What a two-helix binder needs to hold a DUF2019 protein

A tryptophan on one of the target's helices is the most distinctive residue of this site: broad, aromatic and ringed by both greasy and charged neighbours. The target is a DUF2019 domain-containing protein from Bacteroidota, and the binder is a small protein whose two helices lie against it. Every structure and every outcome here is computed from modelled target-binder complexes, not measured, so whether any design really binds is unknown.

Target sequence: MDKLITDYIELATNHVELLFDGDSKKANKIHKKLMDIVLKIRKDKSLHGLYFDLLENKIITVRMWTAVEFSNTFEEKALRKLIEIEKLDSILSLTAYSLIDSIKKGMIKKVNWIDE
Starting binder sequence: QEPNFTERQKKMIKIAPELAEYPLKMLEKEEDGSDDSEDIELSDETLQKIKDAVREKLKQIIEEEQ

Predicted complex (target, then binder):
């Protein structure tokens, strides 16, 4: 009964598709919904194991979003997942490279949401 | 020094940074999803560096195809 997790998967997937189709207006709307879901997942410790397991989800976009979410707490694992995506023949490989670059350079102020 | 990108490559250069921007904005989002703040924006410097990284990676891909 993890509606937050299933909603996260659906929204992250739809967001990428909308951006690829050039529908930035709908993509921004989906992003706002996704932000609300992520904040709820972050606050519910019972979901954190399922959230972490999404690093191995079959959907590339889900792995990418989740890797960024865990990049402060589990940086090495997050970077390995992004490197796996970078090696794919996909538009997301360019995205993954830029995320790896940003994380390694410490250019993003990252919230450590896993603090106990 | 700028290579002639195909139309597909130009689309990738446009979209790939946007795809990176949104997860990074979310990571910067404060707890307590207060909705009185619409200032979820990466700095111009950060956005430019994301775009530069995408262009550099695409250049590497093009060189490998040659």
């Amino acid at each position: 009964m993890d509606k937050l997790i299933t909603d996260y998967i659906e929204l992250a997937t739809n967001h990428v598709e909308l951006l690829f189709d050039g529908d930035s207006k709908k993509a921004n709307k989906i992003h706002k919904k996704l932000m609300d879901i992520v904040l709820k997942i972050r606050k519910d410790k019972s979901l954190h194991g399922l959230y972490f397991d999404l690093l191995e989800n079959k959907i590339i976009t889900v792995r990418m979003w989740t890797a960024v979410e865990f990049s402060n707490t589990f940086e090495e694992k997050a970077l390995r997942k992004l490197i796996e995506i970078e090696k794919l023949d996909s538009i997301l490989s360019l995205t993954a490279y830029s995320l790896i670059d940003s994380i390694k350079k410490g250019m993003i102020k990252k919230v450590n949401w896993i603090d106990e | 020094q700028e290579p002639n990108f195909t139309e597909r490559q130009k689309k990738m250069i446009k979209i790939a940074p946007e795809l990176a921007e949104y997860p990074l904005k979310m990571l910067e989002k404060e707890e307590d999803g207060s909705d009185d703040s619409e200032d979820i924006e990466l700095s111009d410097e950060t956005l430019q560096k994301i775009k530069d990284a995408v262009r550099e990676k695409l250049k590497q891909i093009i060189e490998e195809e040659q």

That tryptophan is the target's Trp65. In the starting model the binder's Tyr22, Pro23 and Met26 rest against it. Nearby, Leu94, Leu99 and Ile108 of the target offer nonpolar surface, while Glu69, Glu86, Arg42 and Lys109 offer charge. Each step below tries one or more swaps on the incumbent, the best design so far.

1. What happens if helix 1 and the loop after it are changed together, with L24Q/E31W? In the starting design, Leu24 sits against the target's Leu99 and Ile108, while Glu31 only grazes Leu39. The pair is a far poorer predicted binder, and the start remains the incumbent. The model finds no dependable placement for the variant, so there are no new contacts to read. Polar Gln probably suits the greasy Leu99 and Ile108 poorly, though the two swaps are not separated.

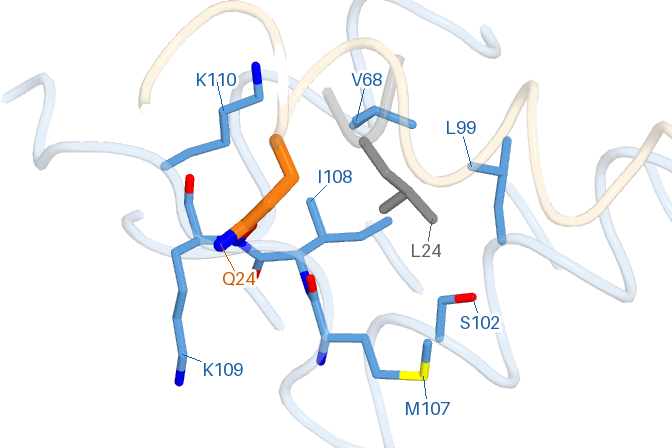
Close-up of L24Q, old side chain gray, new one orange, with target residues including Leu99 and Ile108 in blue. Here and below, any dashes link polar atoms that lie close in one sampled model; the text follows the consensus of the predictions, so the two can differ.

2. Can the residues beside Trp65 be exchanged, with Y22N/P23M? Tyr22 lies against the target's His15, Leu19, Asn28, His31 and Trp65, hydrogen-bonds to Asn28, and its backbone bonds to His31. Pro23 touches Trp65 and Val68. Predicted affinity is far higher, and both swaps enter the incumbent. Asn22 now hydrogen-bonds to His15 and keeps the backbone bond to His31; Met23 reaches Met64, Trp65 and Leu99. A likely reason is that long, nonpolar Met suits this greasy patch, but the pair shares the credit.

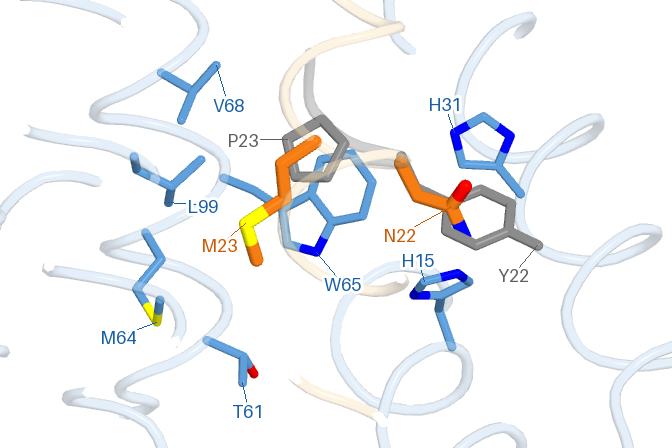
Close-up of Y22N and P23M, with target His15, His31, Met64, Trp65 and Leu99 among the residues drawn.

3. How do three conservative-looking swaps, L24I/E38N/K57R, fare? Leu24 touches the target's Leu99, Ser102 and Ile108. Glu38 has no steady partner. Lys57, on helix 2, forms a salt bridge with Glu86 and lies along Ser93, Leu94 and Tyr97. Predicted binding is weaker, and the incumbent stays. Ile24 keeps Leu99 and Ile108 but not Ser102; Asn38 still touches nothing steadily; Arg57 keeps the salt bridge but leaves Ser93. These small changes do not clearly explain the result.

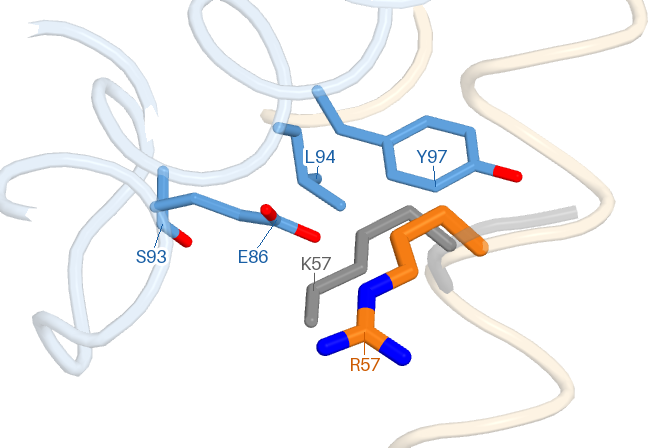
Close-up of K57R, with target Glu86, Ser93, Leu94 and Tyr97.

4. Is there room for bulk, as in I13W/A53I/V54Y? Ile13 and Val54 both rest on the target's Leu94, and Ala53 nestles against Tyr97, Ser98 and Asp101. The triple variant is a far poorer predicted binder, so nothing is carried forward. Trp13 finds no steady contact, Ile53 loses Ser98, and Tyr54 still meets Leu94. The larger side chains may crowd a close-fitting surface, though which one matters most is unresolved.

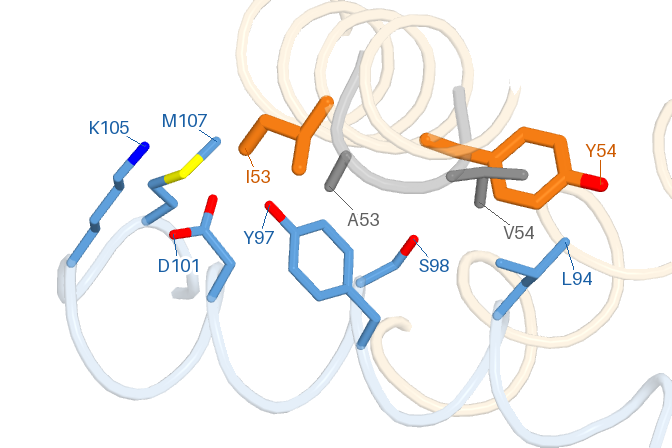
Close-up of A53I and V54Y, with target Leu94, Tyr97, Ser98 and Asp101 among the residues drawn.

5. What does a positive charge do near Trp65, in L24I/M26R/S37P? Leu24 has the contacts described in step 3. Met26 lies against the target's Met35, Val38, Trp65, Val68 and Glu69, and its backbone bonds to Arg42. Ser37, in the loop, has no steady contact. The modelled interaction gets stronger, and all three swaps join the incumbent. Arg26 forms a salt bridge with Glu69 despite sitting close to like-charged Arg42; Ile24 keeps Leu99 and Ile108; Pro37 meets Lys32 and Met35. The opposite charges of Arg26 and Glu69 plausibly help, but the gain belongs to the set.

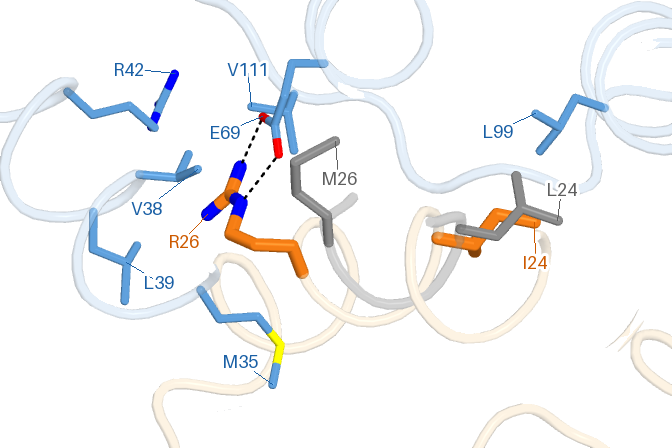
Close-up of M26R and L24I, with target Met35, Val38, Arg42, Glu69 and Leu99 among the residues drawn.

6. Could a small residue on helix 1 become a long, charged one, with A20K? Ala20 sits directly against the target's Leu99. This lone swap makes a far poorer predicted binder, and the incumbent stands. The modelled complex no longer settles into a reliable arrangement. Lys is probably too large and too charged for a spot where Ala meets a nonpolar Leu.

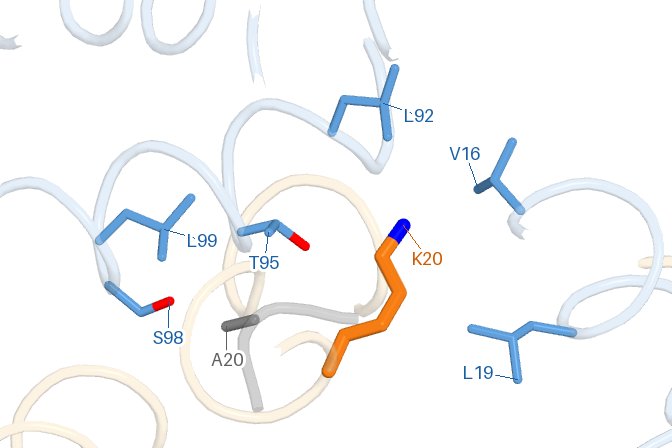
Close-up of A20K laid onto the earlier design's pose, with target Leu19, Thr95 and Leu99 among the residues drawn.

7. What if helix 1 is altered at three places, with A16G/E28L/E30Q? Ala16 touches the target's Leu94, and its backbone bonds to Thr95. Glu28 lies along Lys109. Glu30 forms a salt bridge with Arg42 and also touches Val111. Predicted affinity is far lower, and the incumbent is kept. The variant has no trustworthy modelled pose. Gly tends to loosen helices, which makes A16G a plausible contributor, but this step cannot assign the blame.

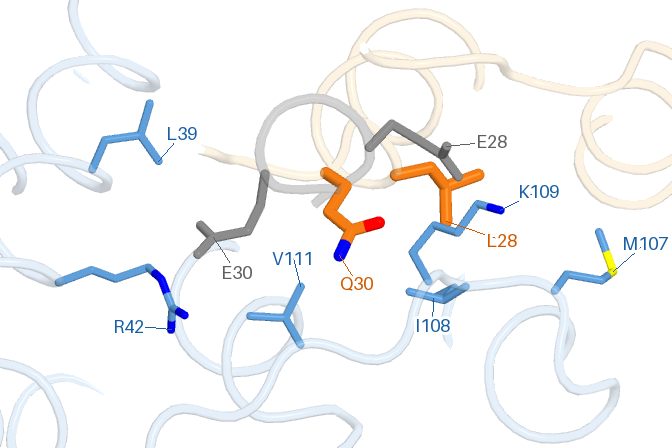
Close-up of E30Q and E28L laid onto the earlier design's pose, with target Arg42, Lys109 and Val111 among the residues drawn.

8. And E30Q by itself? The old Glu30 is the same one, with its salt bridge to the target's Arg42 and its contact with Val111. Alone, the swap gives a better predicted binder, and it is carried forward. Gln30 does little more than brush Leu39. Elsewhere, Arg26 settles against Trp65 and Glu69, and Leu27 gains Ile108, while Glu31 loses its salt bridge with Lys109. Gains and losses are mixed, so the contacts do not fully explain the improvement.

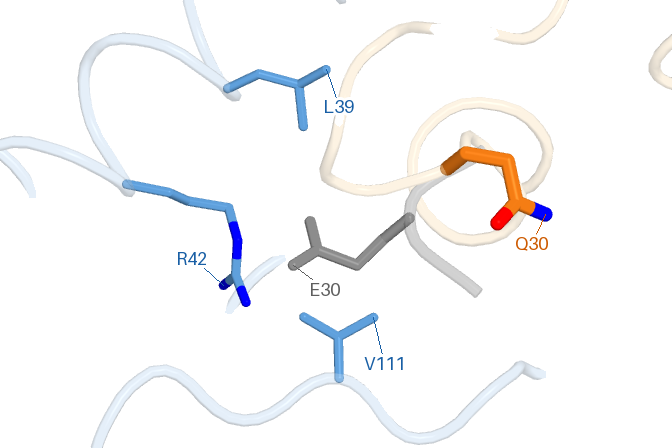
Close-up of E30Q, with target Leu39, Arg42 and Val111.

9. Does helix 2 accept an acid where it meets Met107, in T46D? Thr46 rests on that target residue. Predicted binding is far weaker, and the incumbent is unchanged. Asp46 still touches Met107, but Arg26, away on helix 1, loses its contacts with Met35 and Val38. A negative charge probably gains little from nonpolar Met107, although that alone hardly accounts for so large a drop.

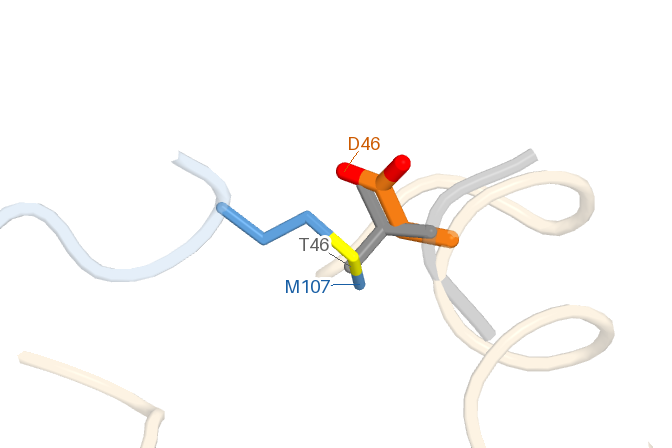
Close-up of T46D, with target Met107.

10. How much rests on Leu27 and Lys57, tested together as L27N/K57S? Leu27 covers the target's Val68, Glu69, Ile108 and Val111. Lys57 pairs with Glu86 and lies along Leu94 and Tyr97. The double variant is a far poorer predicted binder, and neither swap is kept. No believable placement emerges from the model. Polar Asn is likely a poor match for the greasy surface under Leu27, and uncharged Ser cannot replace the salt bridge to Glu86; their shares are unknown.

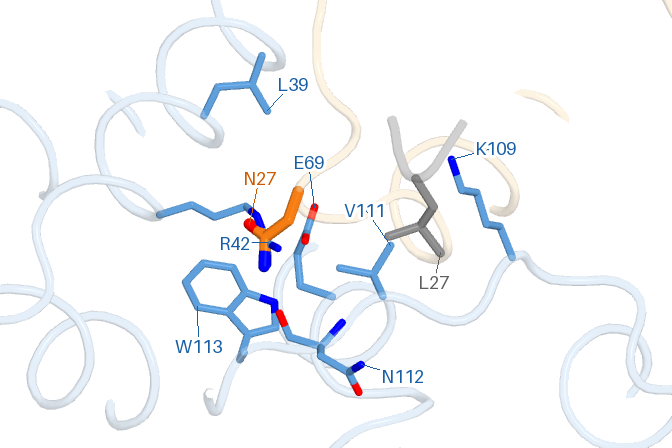
Close-up of L27N laid onto the earlier design's pose, with target Glu69, Lys109 and Val111 among the residues drawn.

11. Does the shape of a nonpolar side chain matter at the edge of helix 2, in I61L? Ile61 only skims the target's Ser93 and Leu94. Predicted affinity is essentially unchanged, so the incumbent stays. Leu61 skims the same two residues. The swap keeps size and greasiness nearly constant at a position with little contact, which fits the flat result.

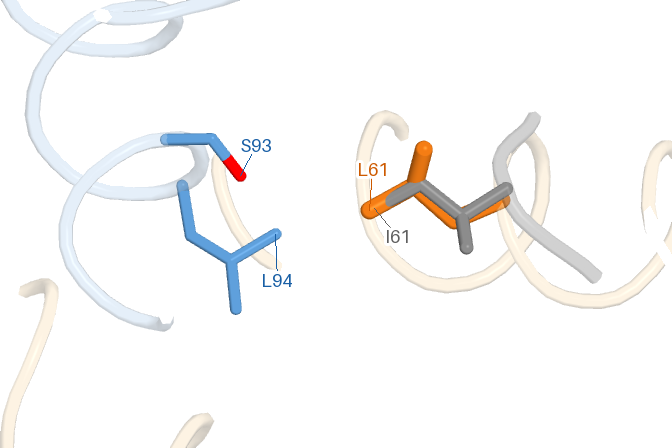
Close-up of I61L, with target Ser93 and Leu94.

12. Will another positive residue do at position 26, in R26K/V54Q? Arg26 holds its salt bridge with the target's Glu69 and lies against Met35, Val38 and Trp65, with Arg42 close by. Val54 rests on Leu94. The modelled interaction gets weaker, and the incumbent holds. Lys26 turns to Val68, Ile108 and Lys109, bonding to the backbone of Val68, while Gln54 keeps Leu94 and gains a hydrogen bond to Ser98. Loss of the Glu69 salt bridge is a plausible cause, but V54Q may contribute.

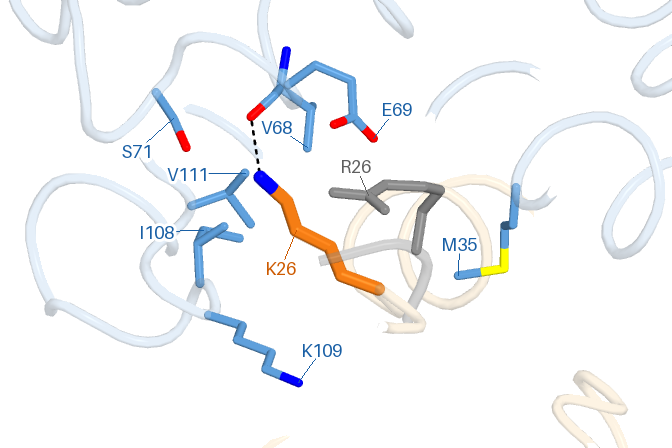
Close-up of R26K, with target Met35, Val68, Glu69, Ile108 and Lys109 among the residues drawn.

13. What do N22L/E56R do to two polar contacts? Asn22 hydrogen-bonds to the target's His15, touches His31 and bonds to it through its backbone. Glu56, on helix 2, hydrogen-bonds to Tyr97. Predicted affinity is far lower, and both swaps are dropped. Leu22 keeps the backbone bond and touches His15, Leu19 and His31, but has no side-chain hydrogen bond; Arg56 ends up near like-charged Lys105. The loss of both polar contacts is a reasonable explanation, not divisible between the swaps.

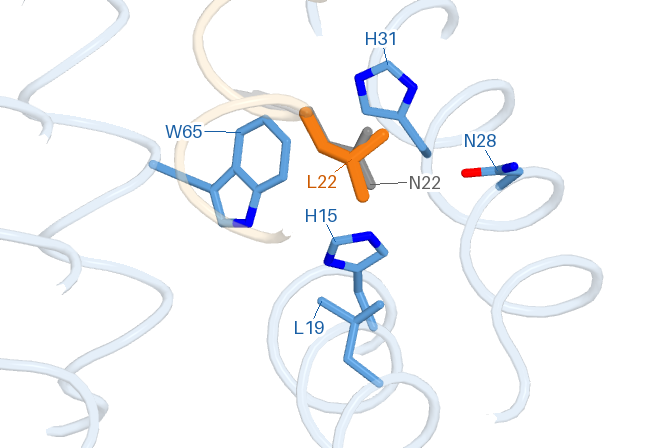
Close-up of N22L, with target His15, Leu19, Asn28, His31 and Trp65.

14. What if the middle of helix 1 and the loop change at once, with L19N/E31K/G33A? The binder's Leu19 meets the target's own Leu19 and Thr95. Glu31 now forms a salt bridge with Arg42, and Gly33 just grazes Leu39. This is a far poorer predicted binder, and the incumbent remains. The model offers no firm pose. Polar Asn against a Leu, or positive Lys facing Arg42, could each be responsible.

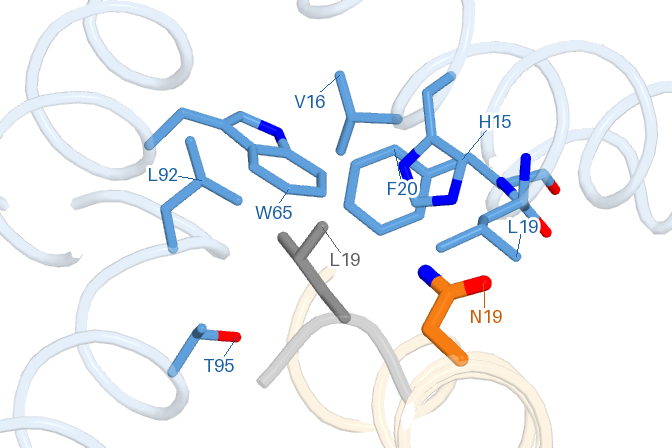
Close-up of L19N laid onto the earlier design's pose, with target His15, Leu19, Trp65 and Thr95 among the residues drawn.

15. What does Glu31 contribute on its own, as tested by E31A? Its salt bridge with the target's Arg42 is the contact at stake. Predicted binding is weaker, and Glu31 stays. Ala31 touches Lys109 instead, and Gln30 moves against Arg42, while Arg26 loses Trp65. Ala has no charge to offer Arg42, which probably explains at least part of the decline.

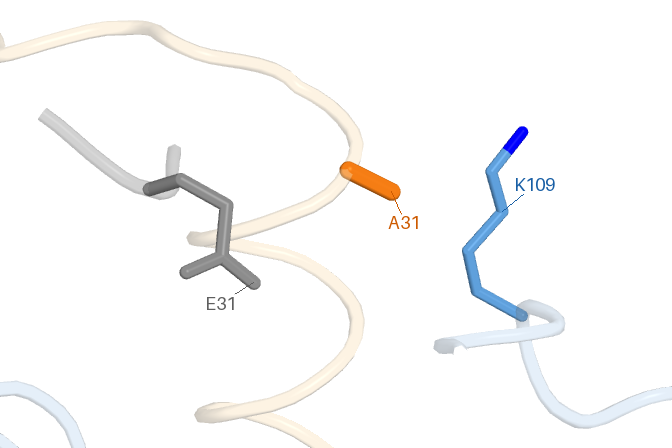
Close-up of E31A, the old binder laid onto the new pose, with target Lys109.

16. Finally, is Arg26 worth keeping over the original Met, in R26M alone? Arg26 has the contacts given in step 12. The variant is a poorer predicted binder, so Arg26 stays. Met26 touches Leu34, Met35, Val38, Trp65 and Glu69, and its backbone bonds to Arg42. It therefore has ample contact but no salt bridge with Glu69, and that missing charge pair is the likely reason.

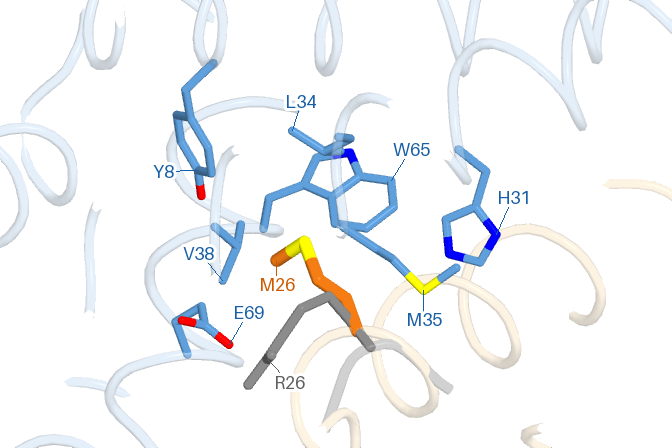
Close-up of R26M, with target Met35, Val38, Trp65 and Glu69 among the residues drawn.

The best design is therefore the incumbent from step 8, carrying Y22N/P23M/L24I/M26R/E30Q/S37P. Its predicted binding is far stronger than that of the start.

Final binder sequence: QEPNFTERQKKMIKIAPELAENMIKRLEKQEDGSDDPEDIELSDETLQKIKDAVREKLKQIIEEEQ

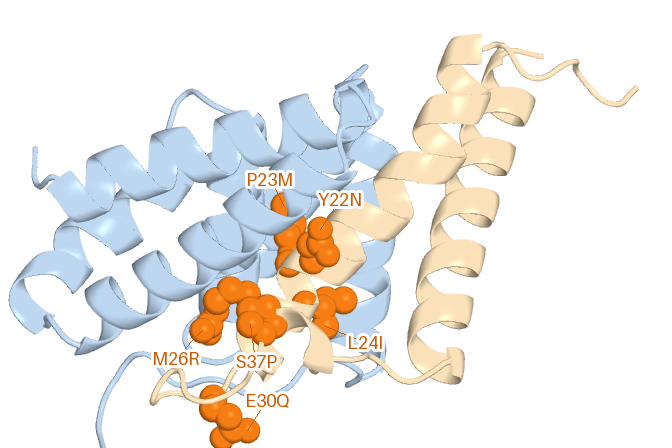
The whole final complex, target pale blue and binder pale orange, with side chains that differ from the start as orange spheres.

What does this target want from a binder? The predictions favor a nonpolar face on helix 1. Leu19, Met23, Ile24 and Leu27 cover Trp65, Val68, Leu99, Ile108 and the target's Leu19, and polar swaps at 19, 24 and 27 all fare badly, though always in company. Position 20 should stay small: Lys there fails on its own. Keeping Ala16 also looks prudent.

Charge matters at particular points. Arg26 opposite Glu69 is favored over Met in a direct test, and Lys does no better in a paired one. Glu31 opposite Arg42 is supported by its own swap to Ala, yet Glu30 is better as Gln, so more acid near Arg42 is not automatically better. Asn22 suits His15 and His31, with the doubt that it was never tested alone.

On helix 2, the predictions favor keeping Glu56 near Tyr97, Lys57 near Glu86, and modest side chains at 53 and 54, though only combined swaps speak to these. Asp at 46, against Met107, is best avoided. Position 61 tolerates either Ile or Leu.